Substitutions in a minibinder against the C-terminal region of a Bacillota transcriptional regulatory protein

The binder covered a target helix bearing arginines, threonines and hydrophobic side chains, together with the loop preceding it. The target was the C-terminal region of a Bacillota transcriptional regulatory protein, and the 90-residue minibinder met it through helices 3 and 4.

Target sequence: MKSNLGIKIDYDSHSVYIDGISIDLTPKEFELLYYFVENEGKILSREQILNRVWGYEYLGSPRTVDTHIYRLRIKLGNKADYINAVWGLGYKFEIKK

Starting binder sequence: MSVYERAVKELRDLLKNNKLLSPKYREIINEAISLVKKRKLTVKLARALLDAAADEVEKAYEAGSSSVKEALDVRDEMMEILIKVVKHSQ

Predicted complex (target, then binder):
């Protein structure tokens, strides 16, 4: 189980809790959040995210990363600002106090 | 029902069932319908339509619009529909 100040990820059950309250993530949203938490503080490019979460055979566009991050941020609620665009480079997950 | 006919029906259902989409978003879906009917949808064109839809999603998100969830869901559904058509036509 991994915990980052109000976000708690239980790998075995694929469960995510925001301030102790369970939220429902799709498999893609879970993988996306997990990848960000695993790489806290690191800038991840859209291509890195796309390849990690959707795979190298995905026929869509990198903009799919953007729309899924929007979806995830909505579900994260008051923790949405933990995931931020880094202009020209990608996205970064950072705990904000 | 052919892949093309099914895709057209599904795209039309998106327009019917999702009333909060912007006029531009509705134009994007109608263009997708036209290309599928003409059997002219390519990977490049599908990506362009999905990118244009992403722009409309971004506008809704940035505005804090009540339509943002609908816009997101429609793009995901449209992607699945268009990818099936493109894979069929390869």
């Amino acid at each position: 189980m991994k915990s980052n100040l109000g976000i708690k990820i239980d790998y075995d059950s694929h469960s995510v809790y925001i301030d102790g309250i369970s939220i429902d993530l799709t498999p893609k949203e879970f993988e996306l959040l997990y990848y960000f938490v695993e790489n806290e503080g690191k800038i991840l490019s859209r291509e890195q995210i796309l390849n990690r979460v959707w795979g190298y055979e995905y026929l869509g566009s990198p903009r799919t990363v953007d729309t899924h991050i929007y979806r995830l941020r909505i579900k994260l609620g008051n923790k949405a600002d933990y995931i931020n665009a880094v202009w020209g480079l990608g996205y970064k997950f950072e705990i904000k106090k | 029902m052919s892949v093309y006919e099914r895709a057209v029906k599904e795209l039309r259902d998106l327009l019917k069932n999702n009333k909060l989409l912007s006029p531009k978003y509705r134009e994007i879906i109608n263009e997708a319908i036209s290309l599928v009917k003409k059997r002219k949808l390519t990977v490049k064109l599908a990506r362009a339509l999905l990118d244009a839809a992403a722009d409309e999603v971004e506008k809704a998100y940035e505005a804090g619009s009540s339509s943002v969830k609908e816009a997101l869901d429609v793009r995901d559904e449209m992607m699945e529909i268009l990818i099936k058509v493109v894979k069929h036509s390869q």

All structures and binding outcomes came from prediction, not measurement. Each candidate was made by substitution in the template, meaning the best binder so far.

1. The first candidate carried I83Y in helix 4, where isoleucine had rested against target L59. If the binder took this substitution, its complex was predicted to form far more readily, and the candidate became the template. Tyrosine kept the contact, perhaps covering the leucine more broadly, while binder E58 gained a hydrogen bond to target Y70.

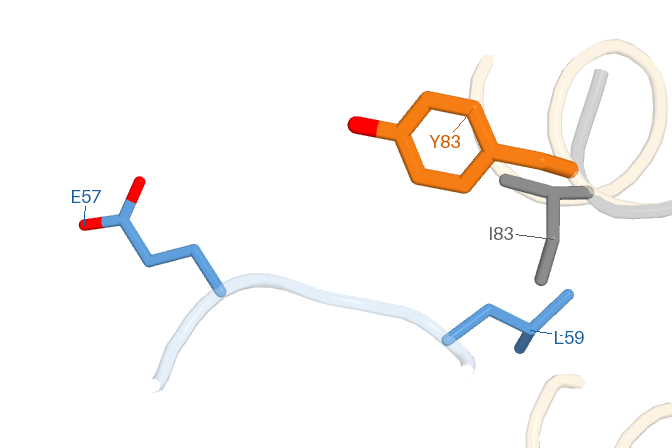
I83Y beside target E57 and L59, with the old side chain gray, the new one orange and target residues blue. Here and below, any dashes link polar atoms that lie close in one sampled model; the discussion ignores those that don't recur across predictions.

2. E58V replaced a helix 3 glutamate that formed a salt bridge with target R63 and both touched and hydrogen-bonded to target Y70. Taken on its own, it appeared to disfavor predicted binding strongly, and the template was retained. No reliable bound arrangement emerged, plausibly because valine could supply neither polar interaction.

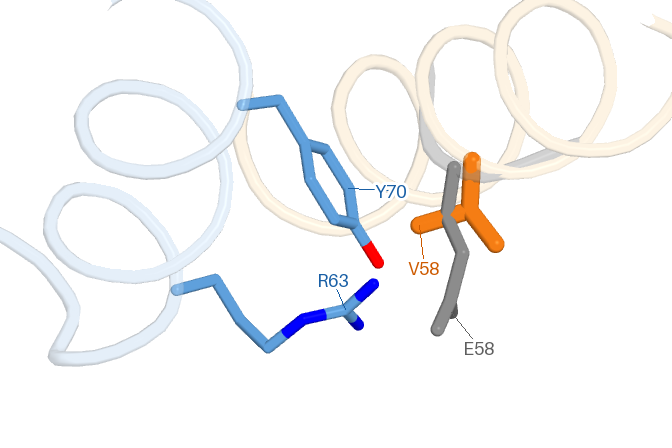
E58V with target R63 and Y70.

3. R75Y+M79D altered helix 4, where the arginine had hydrogen-bonded to target T64 and touched T64 and T67, and the methionine had contacted target Y58, G60 and T64. Given both substitutions, the candidate was expected to surpass the template in binding, and replaced it. Binder Y75 lay against both threonines and hydrogen-bonded to the target T64 backbone, while binder D79 hydrogen-bonded to target Y58. These gains may have outweighed packing lost at binder R47 and D51, but neither substitution could be credited alone.

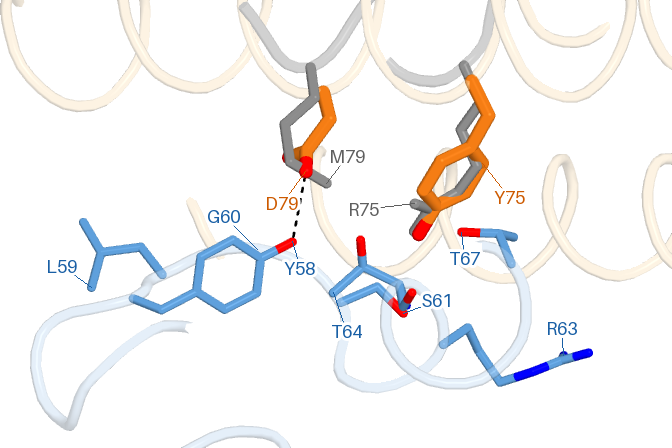
R75Y+M79D with target residues including Y58, T64 and T67.

4. Y61F removed the hydroxyl from a helix 3 tyrosine lying against target Y70, R73 and I74. With it in place, predicted binding fell sharply, and the template stood. Phenylalanine kept those neighbors and binder L72 gained contact with target Y70, but binder E58 lost its hydrogen bond to that residue. The hydroxyl may have supported the local polar network.

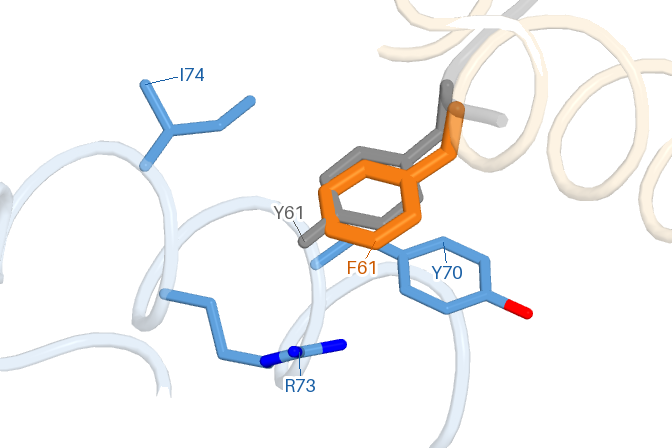
Y61F with target Y70, R73 and I74.

5. L20G changed a binder loop residue that had no persistent target contact. If the binder underwent this change, the complex was predicted to form about as readily, so the template was kept. Glycine also stayed clear of the target, which probably explained the indifference.

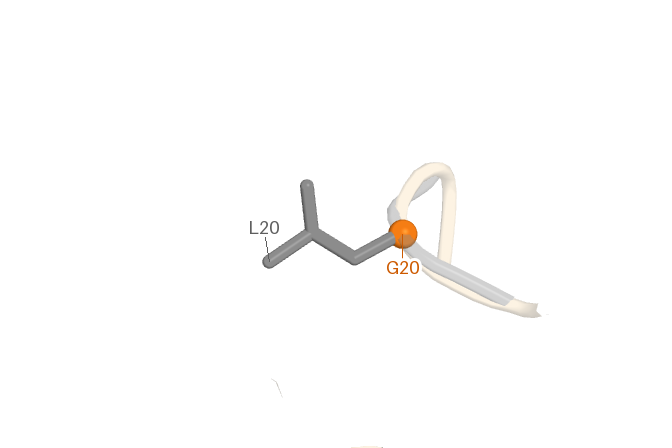
L20G, with no target residue near enough to be drawn.

6. D55N+D76F replaced aspartates in helices 3 and 4 that formed salt bridges with target R63 and R71, respectively. Taken as a pair, the substitutions appeared to disfavor modelled binding heavily and were dropped. The binder could not be placed with confidence. Losing negative charge opposite both arginines was a likely cause, although the bulk of phenylalanine may have contributed.

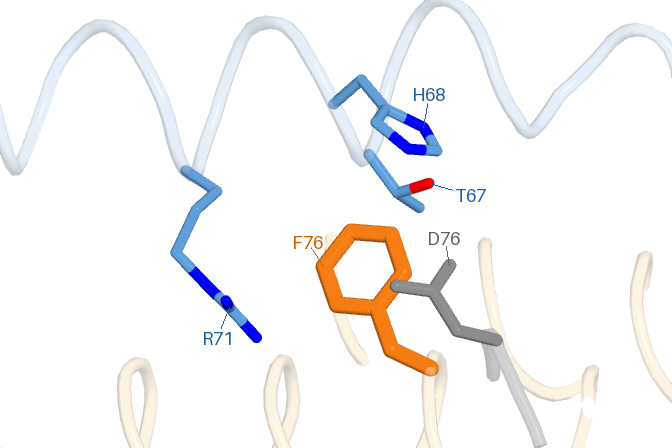
D76F with target T67, H68 and R71.

7. I28V+Y83I shortened a helix 2 residue with no lasting target contact and restored isoleucine where tyrosine had touched target L59. Given these changes, the candidate was expected to bind better than the template, and succeeded it. Binder V28 stayed off the interface, I83 contacted target L59 and G60, and binder K87 regained target L59, while binder Y75 lost its backbone hydrogen bond. Because candidate 1 had favored tyrosine, the gain may have reflected either I28V or the altered neighbors in helix 4.

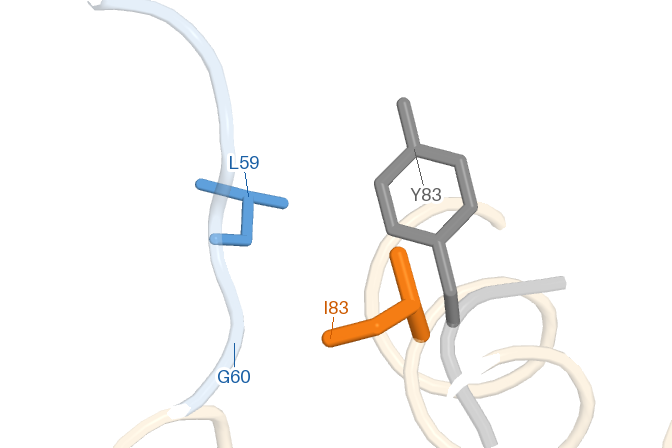
Y83I with target L59 and G60.

8. R47W+L72R replaced a helix 3 arginine hydrogen-bonded to the backbone of target L59 and G60, and a helix 4 leucine seated against target T67 and R71. With both in place, predicted binding dropped steeply, and the template was unchanged. No dependable complex was obtained. A positive charge beside target R71 may have been repelled, but its effect could not be separated from that of the tryptophan.

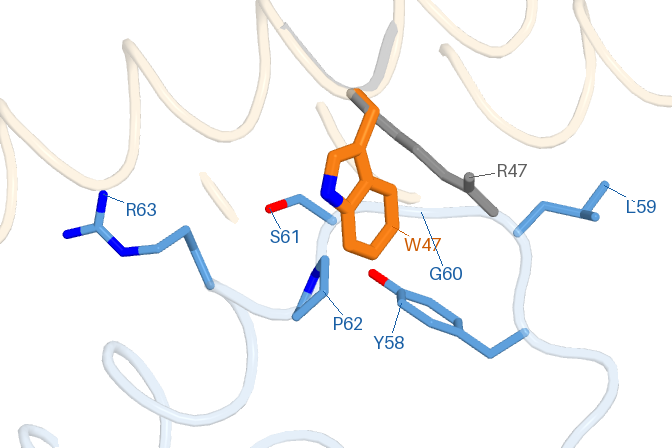
R47W, with the variant laid onto the earlier design's pose, beside target residues Y58 through R63.

9. D55T+D76N put small, neutral polar residues in place of the aspartates paired with target R63 and R71. If the binder took both, the complex was predicted to form less readily, and they were not adopted. Binder T55 only grazed target R63, and binder N76 only grazed target T67, H68 and R71. As in candidate 6, at least one of the charges seemed to matter, here without added bulk to blame.

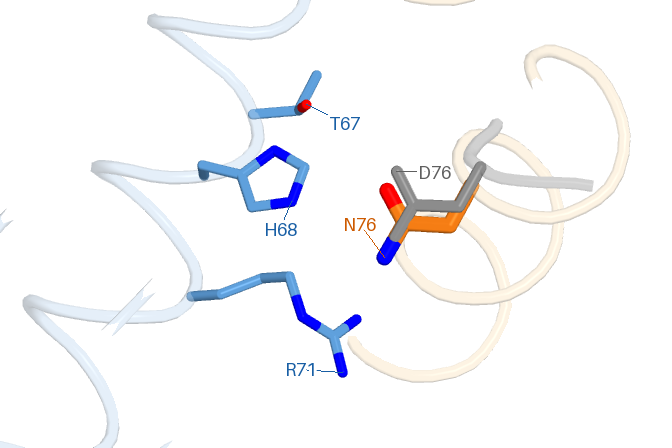
D76N with target T67, H68 and R71.

10. R47N+D79F changed the arginine that held the target loop backbone and the aspartate hydrogen-bonded to target Y58. Taken together, they appeared strongly unfavorable to predicted binding, and the template remained. Binder N47 hydrogen-bonded to the backbone of target L59 and S61, while binder F79 lay against target Y58 and G60 without a hydrogen bond. Binder Y75 gained hydrogen bonding to target T64, but binder Y61 lost the bond it made to target R73 in the template. Either substitution could have been responsible.

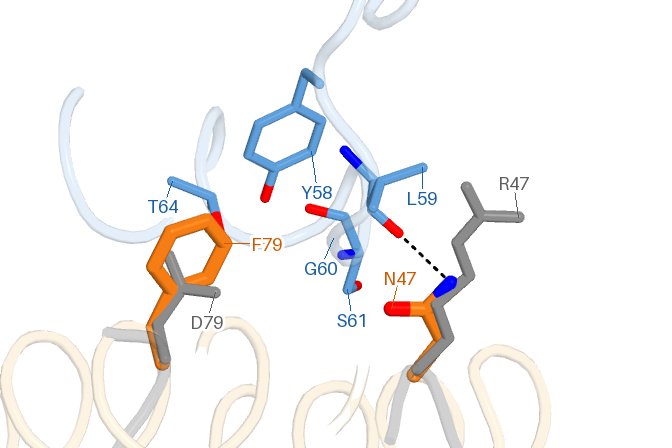
R47N+D79F with target Y58, L59, G60, S61 and T64.

11. R47Y changed only the arginine bonded to the backbone of target L59 and G60. Given this substitution, the candidate was expected to fall short of the template in binding and was set aside. Tyrosine kept those bonds, but binder D51 switched from target S61 to R63, and binder E58 lost its salt bridge and hydrogen bond. The ring may have shifted the binder at the expense of contacts farther along helix 3.

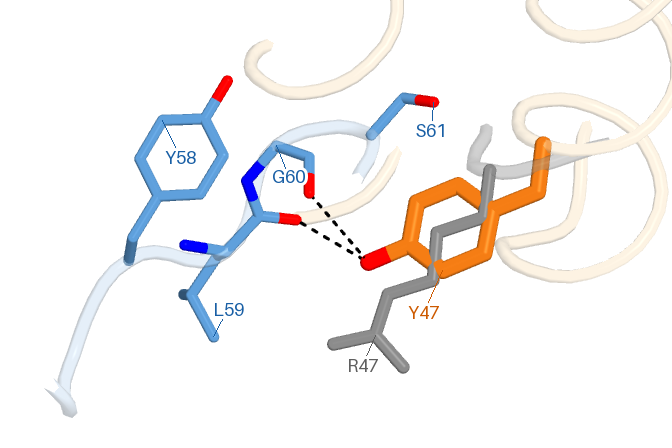
R47Y with target Y58, L59, G60 and S61.

12. L50Y+Y61R altered helix 3, where the leucine touched target S61 and the tyrosine lay against target Y70, R73 and I74, hydrogen-bonding to R73. With the pair in place, computed binding fell greatly, and the template was retained. The bound position was uncertain. Arginine may have been repelled by target R73, or the new tyrosine may have crowded the loop.

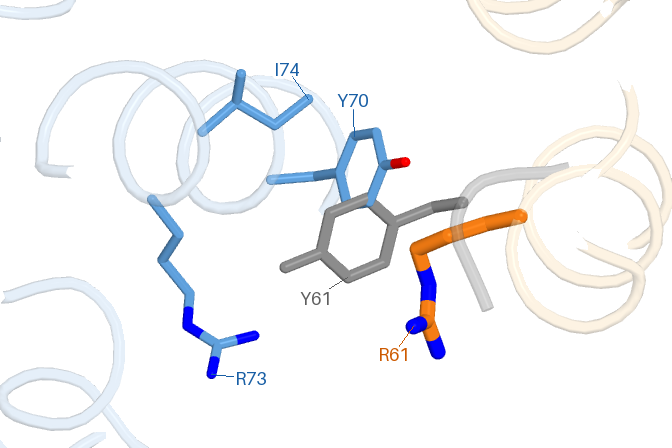
Y61R with target Y70, R73 and I74.

13. R47W+D73S replaced the loop-binding arginine and a helix 4 aspartate salt-bridged to target R71. If the binder underwent both changes, its complex was predicted to form far less readily, so neither was kept. Tryptophan hydrogen-bonded to the backbone of target L59 but not G60, serine scarcely reached target R71, and binder D51 again moved from target S61 to R63. The lost salt bridge may have compounded a rearrangement at the loop.

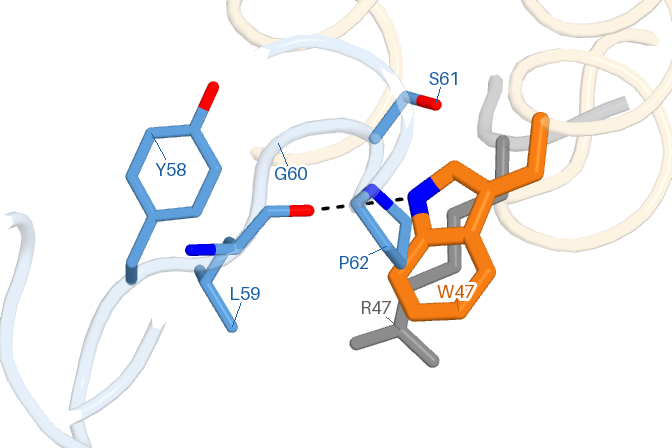
R47W with target residues Y58 through P62.

14. L72P+I83F altered helix 4, where the leucine touched target T67 and R71, with a backbone hydrogen bond to R71, and the isoleucine touched target L59 and G60. Taken jointly, they appeared to weaken predicted binding severely and were discarded. Proline retained only packing against target R71. Phenylalanine kept its predecessor's partners, although binder K87 lost target L59. Distortion of the helix by proline was a plausible cause, but was not isolated.

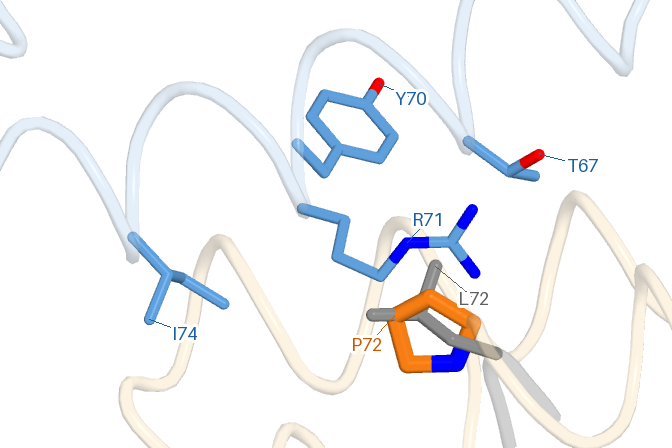
L72P with target T67, Y70, R71 and I74.

15. D79L+Q90V replaced the aspartate hydrogen-bonded to target Y58 and the terminal glutamine that brushed target L59. Given these substitutions, the candidate was expected to roughly equal the template in binding and did not displace it. Leucine still lay against target Y58, valine made no stable contact, and binder Y75 gained hydrogen bonding to target T64. The aspartate's bond therefore seemed dispensable, or was compensated.

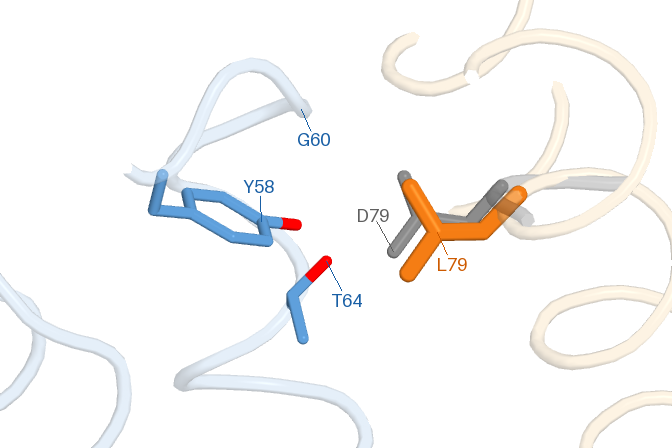
D79L with target Y58, G60 and T64.

16. V57A trimmed a helix 3 valine that contacted target T67 and Y70. With it in place, predicted binding stayed about level, and the template was kept. Alanine only skimmed target T67, while binder Y75 gained a hydrogen bond to the target T64 backbone. The valine's packing was probably minor or offset by that bond.

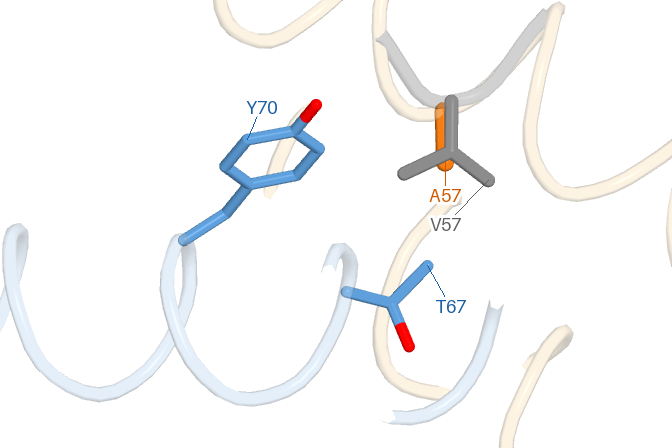
V57A with target T67 and Y70.

The best design overall was candidate 7, which differed from the start by I28V+R75Y+M79D. It was predicted to bind far better than the starting binder, through a confidently modelled interface.

Final binder sequence: MSVYERAVKELRDLLKNNKLLSPKYREVINEAISLVKKRKLTVKLARALLDAAADEVEKAYEAGSSSVKEALDVYDEMDEILIKVVKHSQ

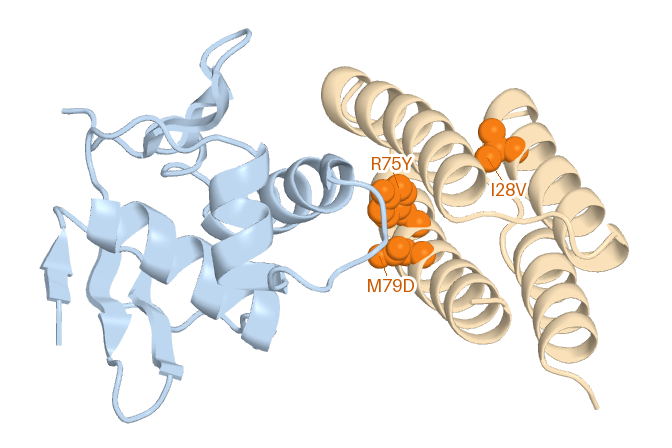
The final complex, with the target pale blue, the binder pale orange and side chains differing from the start as orange spheres.

Overall, the predictions favored acidic side chains opposite the target's arginines: binder D55 and E58 against target R63, and binder D73 and D76 against target R71. Of these, only E58 was tested alone. They also favored tyrosine over phenylalanine at binder position 61, against target Y70, R73 and I74, and arginine at binder position 47, along the target loop backbone.

Less direct evidence supported binder L72 against target T67 and R71, and binder Y75 across the target threonines. Binder position 79 accepted aspartate or leucine beside target Y58, and both isoleucine and tyrosine at binder position 83 covered target L59 in improved candidates. Binder positions 20 and 57 tolerated smaller residues. The predictions argued against neutralizing the arginine-facing acids or replacing binder R47 or Y61 and, from paired substitutions only, against placing positive charge beside target R71 or R73 or proline within helix 4.